The target is Hfq from Alphaproteobacteria, an RNA-binding protein that helps small RNAs pair with messenger RNAs. The site is made mostly of beta strands and neighbouring loops, mixing hydrophobic and charged side chains.

Target sequence: MADKQTSLQDLFLNALRKSKTPVTMFLVKGVKLQGIVTWFDNFSVLLRRDGQSQLIYKHAISTIMPSGPLDVEGIVDSIGENGSKNPGLQEIFLNAVRRQEENVTMFLVNGVMLQGGIVAFDLFCMLLQREGMSQLVYKHAVSTVQPAHPLNLADEQAAGDA

The starting binder is an antibody Fv: VH: QVQLVQSGAEVKKPGASVKVSCKAFGYNFTHYAIHWVRQAPGQGLEWVGWINPFKGKTRYAQKFQGRVTMTRDTSISTAYMELSRLRSDDTAVYYCARLNFDYDEISASWGQGTMVTVSS VL: DIQMTQSPSSVSASVGDRVTIACQASQYLFFALNWYQQRPGKAPQLLIYKASSLQSGVPSRFSGSGSGTDFTLTINSLQPEDFATYYCQQTLSYPWTFGGGTKLEIK

The predicted pose of the binder on its target:
Amino acid sequence: MADKQTSLQDLFLNALRKSKTPVTMFLVKGVKLQGIVTWFDNFSVLLRRDGQSQLIYKHAISTIMPSGPLDVEGIVDSIGENGSKNPGLQEIFLNAVRRQEENVTMFLVNGVMLQGGIVAFDLFCMLLQREGMSQLVYKHAVSTVQPAHPLNLADEQAAGDA
Amino acid sequence: QVQLVQSGAEVKKPGASVKVSCKAFGYNFTHYAIHWVRQAPGQGLEWVGWINPFKGKTRYAQKFQGRVTMTRDTSISTAYMELSRLRSDDTAVYYCARLNFDYDEISASWGQGTMVTVSS
Amino acid sequence: DIQMTQSPSSVSASVGDRVTIACQASQYLFFALNWYQQRPGKAPQLLIYKASSLQSGVPSRFSGSGSGTDFTLTINSLQPEDFATYYCQQTLSYPWTFGGGTKLEIK
């Protein structure tokens, strides 16, 4: 399949589906679901546990955390440094966090605090990594992203202008 | 019941190296990082670094960069910390620990500690 | 690196007393702060995580408060087993750093 819009979300979900890696899925309303991703489309994910399947709408998901090892380096490499020619504030900010390898505190709309580095992002998701373990975070579940140290946004904006 | 069991005490001369082992029980070794923390006699705690056993990724405190090497053997669920070019101020108890303060599980499991004495 | 300043360095107290221990960070931590207890000859044990959350199995006489840069550990009605050294630790960024410790002694 051609990556017409290099999609972190699709690469991550497909890796989980192919590897049958168990996941914990945290929903925006605080429910925790566990199982194996067996199918997904633009709006939903099918999660199987104990021979039963649940359809989960993506808008209800906060994060997806693999319960076992998942090699995400190929996914991160596939997304690369391909930024927009005229990036908006969010892309400038998230690229600064990623390029400067800055640890962030991420506050979710449901009051949960996550910590880690942002190693990749796309239109809808961020890949948060801490101590080599990764989880997919849906942007709609995020209230704020706070870097541990001041970011140098001037350099990121100047690089984009070139 | 998570348990971390470390190798025994060591006495070394300045300039030597030491390798401390930490064997993990009661959980899937590749799912969590192992941190190393040391404590000189009568002193506080100092973070040395971590290793993720899955692919062996490491992070070291800058103070130890170039002298410390963390490795693991996943077939025996064991992490290692090697410190080279030892000095007398490296005398300390070295702990391994599985420290997780995230979302799904909160845990702090420490090894019993390994005394490393560097004497001239 | 984030510097953690802990006070007092020691405190003398009796069984039944209330004790408070302070920890200050050199930069804003939100609530990324832990408290540990270390008994002589033993590894540290987690008491409090995320500034105020009590670890499973820790008695309710222990409590944590604060956010940002100023944090407090409170022990109500001291018991004989509480005489130990206490450390704060920030988890915001690497290297993780600890306070210098507070030794709680019987007197």

Every structure and verdict here comes from prediction, with no affinity measured. Numbering runs sequentially along each chain. Binder residues carry VH or VL, and all others belong to Hfq. The parent sequence is the best design so far.

Problem. VL Phe30 in CDR-L1 rests against Hfq's Thr105, Phe107 and Gln146, while VL Trp96 in CDR-L3 only grazes Arg130 and Glu131. What do VL Phe30Tyr and VL Trp96Tyr do together?

Solution. The pair is predicted to be beneficial and enters the parent sequence. VL Tyr30 hydrogen bonds to Gln146, and VL Tyr96 to Arg130 and Glu131. Hydroxyls probably suit these polar partners, though this design cannot apportion credit.

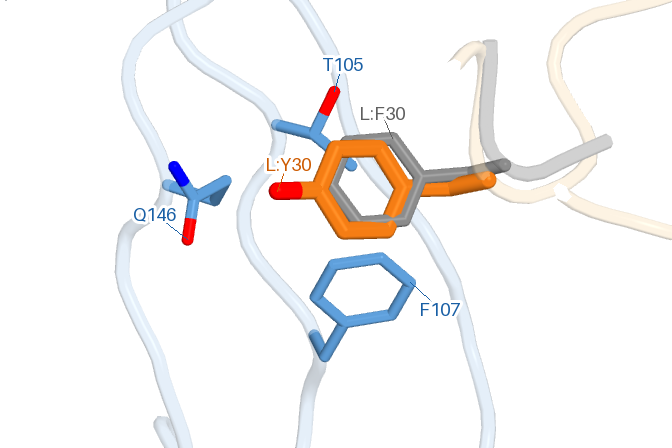
VL Phe30Tyr, with the old side chain gray, the new one orange, and target residues Thr105, Phe107 and Gln146 blue. The close-ups each come from a single predicted structure, whose polar contacts are dashed; the text goes by what most predictions agree on, which may be fewer bonds.

Problem. VL Tyr96 now hydrogen bonds to Arg130 and Glu131. How does VL Tyr96Arg fare?

Solution. It is predicted to be neutral, so tyrosine stays. The arginine sits near the like-charged Arg130, while VH His35 gains a hydrogen bond to Glu131 and VH Lys57 one to Gln129. These effects may cancel.

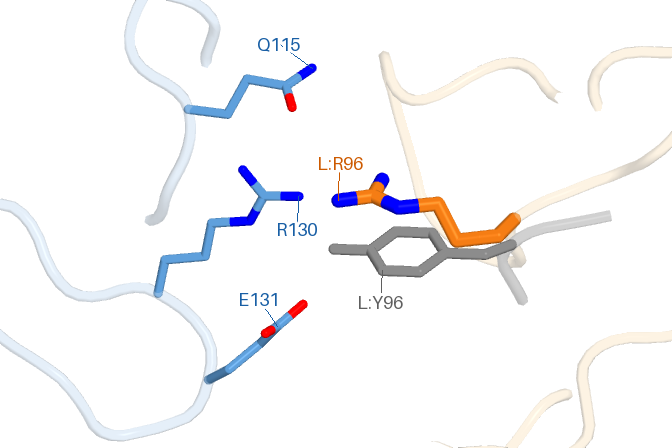
VL Tyr96Arg beside Gln115, Arg130 and Glu131.

Problem. VH Phe54 in CDR-H2 leans on Pro69. In CDR-H3, VH Phe101 touches Arg130 and VH Asp104 touches Val112. What follows from VH Phe54Leu, VH Phe101Arg and VH Asp104Gly?

Solution. A large predicted loss follows, and the parent sequence stands. No reliable pose emerges, so repulsion between the new arginine and Arg130 is only a guess.

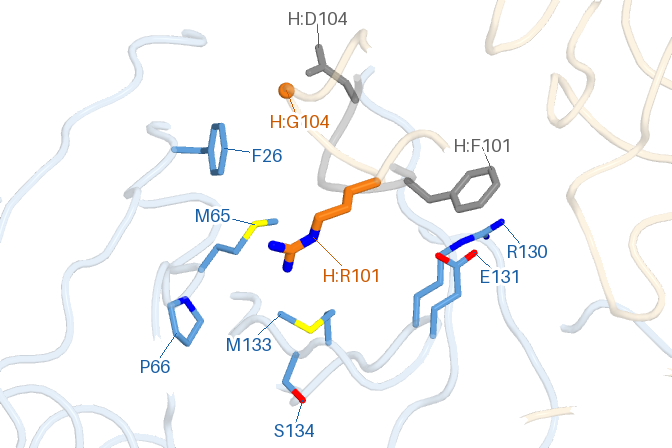
VH Phe101Arg and VH Asp104Gly with Phe26, Met65, Arg130 and Met133.

Problem. VH His31 in CDR-H1 bonds to the Ser67 backbone and contacts Gly68 and Pro69. VH Leu99 in CDR-H3 has no steady partner, and VL Tyr94 in CDR-L3 hydrogen bonds to Glu131. What about VH His31Tyr, VH Leu99Ala and VL Tyr94Pro?

Solution. This design is far inferior by the score and is dropped. Its placement on Hfq is uncertain. Proline cannot supply tyrosine's hydrogen bond and may distort the loop, but any of the mutations could contribute.

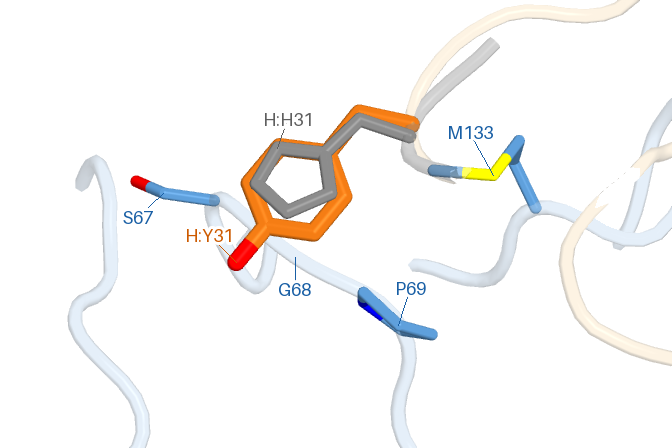
VH His31Tyr, laid onto the parent's pose, near Ser67, Gly68 and Pro69.

Problem. VH Asn52 in CDR-H2 touches Glu131 and hydrogen bonds to its backbone. Which way does VH Asn52Tyr move the prediction?

Solution. Computed binding goes up, and the mutation is carried forward. The ring gives up that bond but spreads across Glu131, Gly132 and Met133, and this broader packing likely explains the gain. VH His31 also shifts its backbone bonding from Ser67 to Pro66 and Gly68.

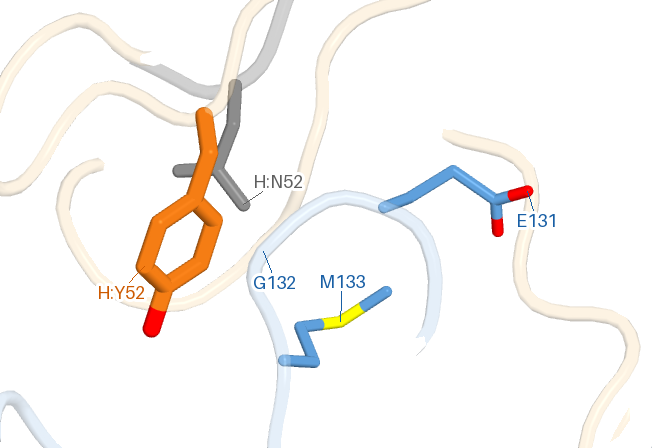
VH Asn52Tyr with Glu131, Gly132 and Met133.

Problem. VL Tyr94 and VL Tyr96 both touch and hydrogen bond to Glu131, and the latter also bonds to Arg130. What happens with VL Tyr94Lys and VL Tyr96Trp?

Solution. The pair is predicted to be strongly deleterious, and neither is kept. The lysine forms a salt bridge with Glu131 but approaches the positive Arg130, while the tryptophan hardly engages either. The lost tyrosine bonds may outweigh the new bridge.

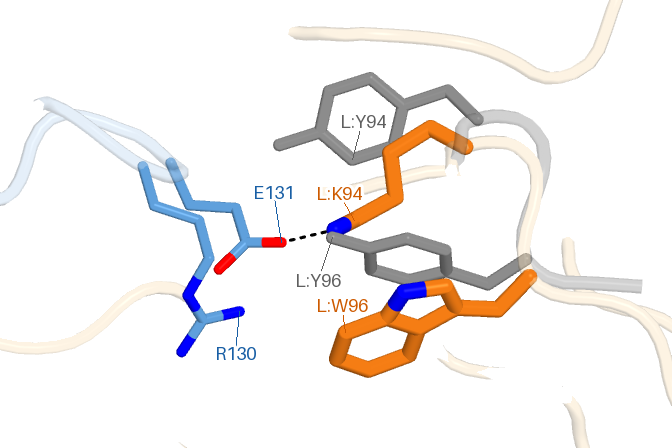
VL Tyr94Lys and VL Tyr96Trp beside Arg130 and Glu131.

Problem. VH His31 bonds to the backbone of Pro66 and Gly68, VH Phe54 covers Pro69, Leu70 and Asp71, and VH Glu105 in CDR-H3 forms a salt bridge with Lys32. How do VH His31Tyr, VH Phe54Ile and VH Glu105Met perform?

Solution. Computed binding goes down sharply, leaving the parent sequence unchanged. No trustworthy pose is available to explain why, though methionine cannot keep the salt bridge and isoleucine lacks a flat ring.

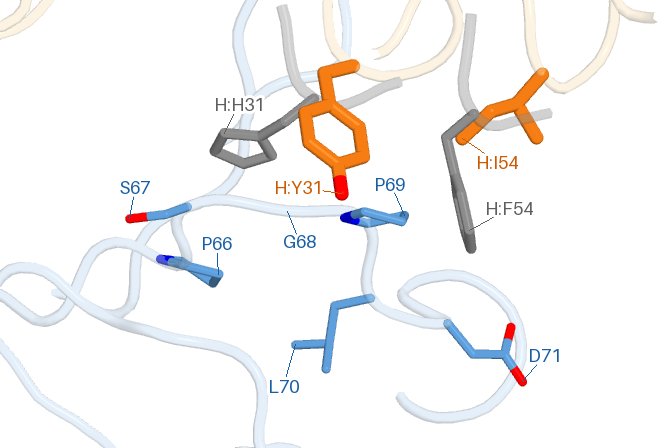
VH His31Tyr and VH Phe54Ile along the stretch from Pro66 to Asp71.

Problem. VH Ala33 in CDR-H1 sits against Glu131, and VH Phe54 against Pro69 through Asp71. What is the effect of VH Ala33Trp with VH Phe54Trp?

Solution. It is a large predicted loss, and both are discarded. The complex cannot be modelled with confidence. Crowding is plausible, especially where tryptophan replaces a methyl group beside Glu131.

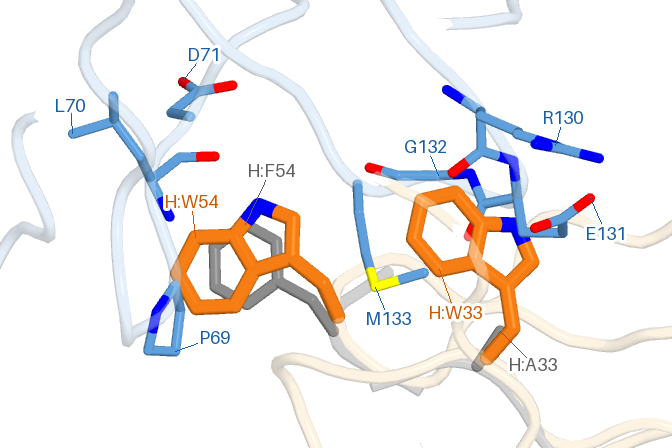
VH Ala33Trp and VH Phe54Trp, laid onto the parent's pose, with Pro69 to Asp71 and Arg130 to Met133.

Problem. VL Thr91 in CDR-L3 hydrogen bonds to Arg130 through its own backbone. Does VL Thr91Asn change anything?

Solution. The design is inferior by the score, so threonine remains. The backbone bond survives, but contacts vanish between VH Phe54 and Leu70, VH Glu105 and Lys32, and VL Tyr96 no longer packs against Glu131. The local contact explains nothing, but the Fv may sit differently.

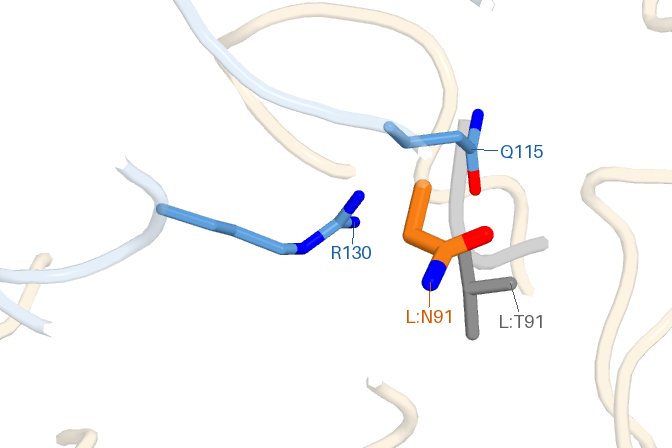
VL Thr91Asn near Gln115 and Arg130.

Problem. VL Tyr96 bonds to Arg130 and Glu131 and lies against the latter. What does VL Tyr96Trp do alone?

Solution. It is predicted to be strongly deleterious, and tyrosine is retained. Tryptophan makes only glancing contact with both residues. This isolates the position and suggests that a polar tip reaching them matters more than aromatic bulk.

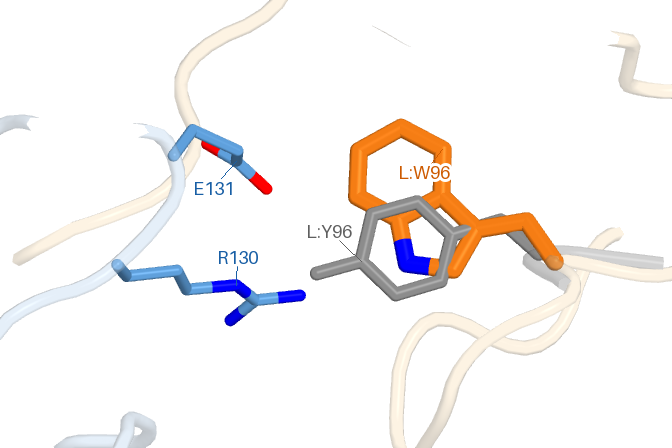
VL Tyr96Trp with Arg130 and Glu131.

Problem. VH Tyr52 covers Glu131 through Met133, and VH Tyr103 in CDR-H3 nestles among Phe26, Thr63, Leu108, Val112 and Leu114. What comes of VH Tyr52Gly and VH Tyr103Lys?

Solution. Computed binding falls steeply, and the design is set aside. It has no dependable pose. Glycine removes a packing surface and lysine brings charge to a largely hydrophobic patch, so either could be responsible.

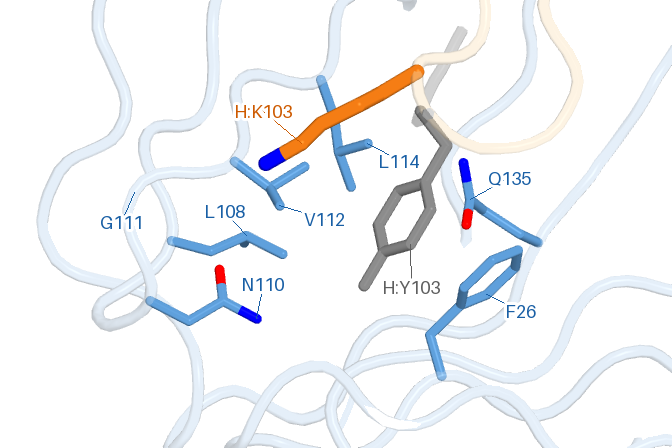
VH Tyr103Lys, laid onto the parent's pose, among Phe26, Leu108, Val112 and Leu114.

Problem. VH Thr30 in CDR-H1 just brushes Pro69, while VH Asp102 and VH Asp104 in CDR-H3 have no steady contacts in the parent sequence. What about VH Thr30Leu, VH Asp102Asn and VH Asp104Gly?

Solution. The result is a predicted gain, and all three join the parent sequence. The leucine packs against Pro69, while the asparagine and glycine only skim Hfq. VH Asn100 picks up Met133, although VH Tyr103 loses Leu108 and VH Glu105 loses its salt bridge. Better packing and the removal of unpaired charges may both help, but their shares are unknown.

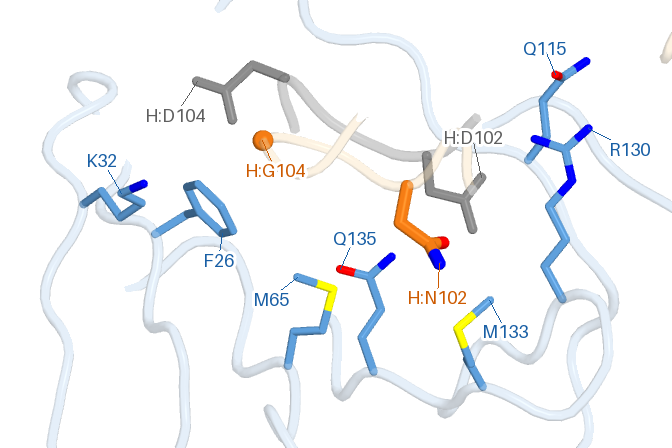
VH Asp102Asn and VH Asp104Gly with Phe26, Lys32, Met65, Arg130 and Met133.

Problem. VH Trp50 in CDR-H2 and VL Tyr96 both press against Glu131, the latter with a hydrogen bond. How do VH Trp50Tyr and VL Tyr96Gln compare?

Solution. They are inferior by the score and are not adopted. VH Tyr50 still touches Glu131, but VL Gln96 scarcely does, and VH Ala33 loses it. Glutamine may be too short, and a new bond from VH His35 to Glu131 apparently fails to compensate.

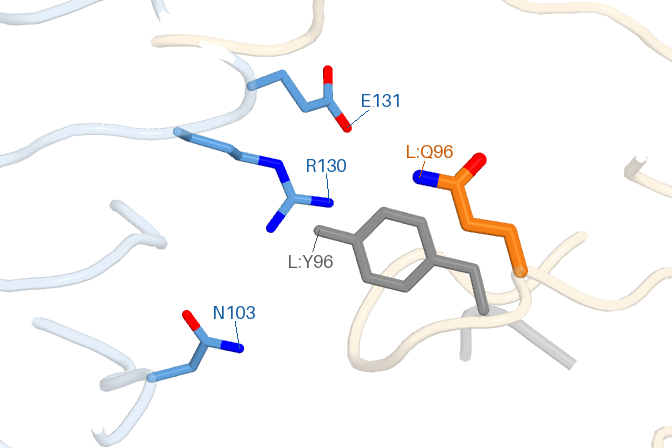
VL Tyr96Gln near Asn103, Arg130 and Glu131.

Problem. VH Leu30 contacts Pro69, VH Tyr52 spans Glu131 through Met133, and VH Gly104 grazes Phe26 and Lys32. Where do VH Leu30Thr, VH Tyr52Asp and VH Gly104Asp lead?

Solution. They bring a large predicted loss, so the parent sequence holds. VH Asp104 touches Phe26 and forms a salt bridge with Lys32, but VH Thr30 hardly reaches Pro69, VH Asp52 keeps only Gly132, and VH His31 loses its backbone bonds. Reduced packing and a negative charge near Glu131 are likely costs.

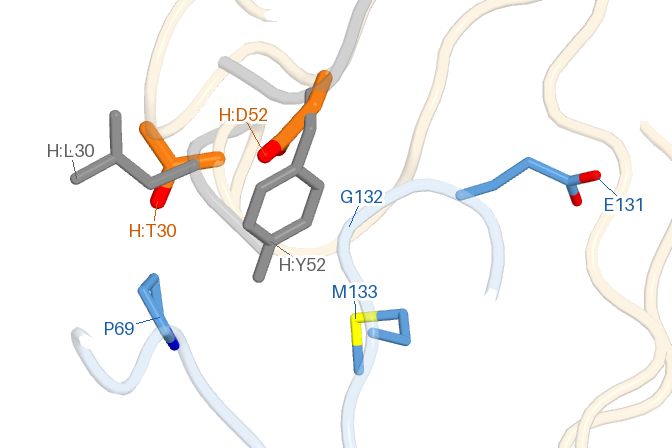
VH Tyr52Asp and VH Leu30Thr with Pro69, Glu131, Gly132 and Met133.

Problem. VH Tyr52 lies across Glu131 through Met133, and VL Tyr96 bonds to Glu131. What do VH Tyr52Asp and VL Tyr96Leu yield?

Solution. The design is far inferior by the score and is not kept. The aspartate touches only Gly132, and the leucine merely brushes Arg130. Both let go of Glu131, which probably contributes to the drop.

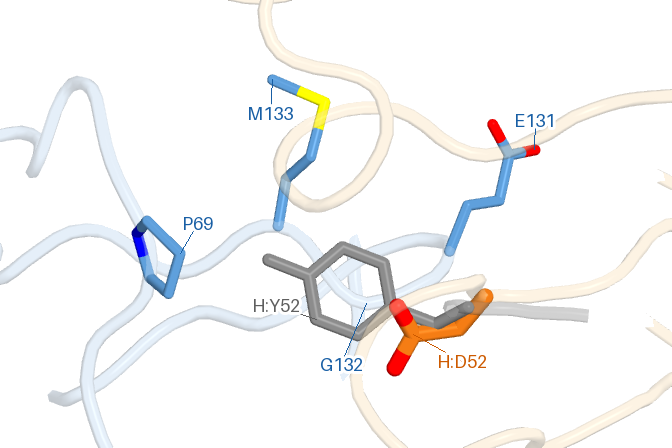
VH Tyr52Asp with Pro69, Glu131, Gly132 and Met133.

The best design overall carries VH Thr30Leu, VH Asn52Tyr, VH Asp102Asn, VH Asp104Gly, VL Phe30Tyr and VL Trp96Tyr. It is far superior to the start by the score, and its interface is confidently predicted.

Final sequence: VH: QVQLVQSGAEVKKPGASVKVSCKAFGYNFLHYAIHWVRQAPGQGLEWVGWIYPFKGKTRYAQKFQGRVTMTRDTSISTAYMELSRLRSDDTAVYYCARLNFNYGEISASWGQGTMVTVSS VL: DIQMTQSPSSVSASVGDRVTIACQASQYLYFALNWYQQRPGKAPQLLIYKASSLQSGVPSRFSGSGSGTDFTLTINSLQPEDFATYYCQQTLSYPYTFGGGTKLEIK

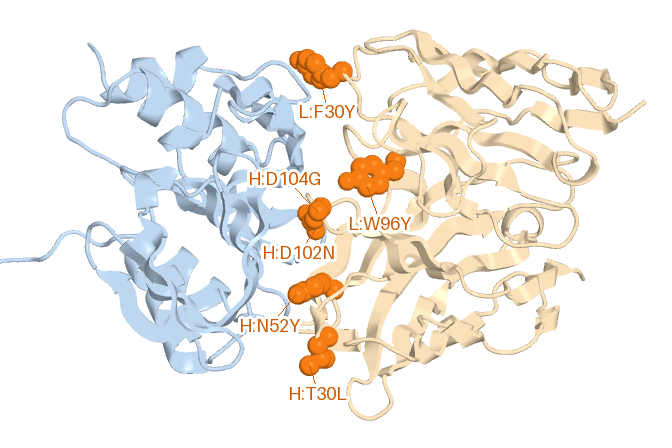
The final complex, with Hfq pale blue, the binder pale orange, and side chains that differ from the start as orange spheres.

What, then, does Hfq want from a binder? The predictions favor surrounding Glu131, with a broad ring at VH position 52, hydrogen bonds from VL Tyr94 and VL Tyr96, and packing from VH Ala33, VH His35 and VH Trp50. Single mutations support tyrosine at VH position 52 and a long, polar-tipped side chain at VL position 96, where arginine does about as well as tyrosine.

Around that centre, the model places VH Leu30, VH His31 and VH Phe54 on the Pro69 loop, VH Tyr103 on the hydrophobic patch of Phe26, Val112 and Leu114, and VL Tyr30 and VL Phe31 on Phe107. Uncharged residues at VH positions 102 and 104 are favored as part of a combination.

The predictions argue against tryptophan at VL position 96 and asparagine at VL position 91. Less certainly, because the mutations come in groups, they disfavor tiny or acidic residues at VH position 52, bulk at VH position 33, and trading interface rings for charges, even when a salt bridge results.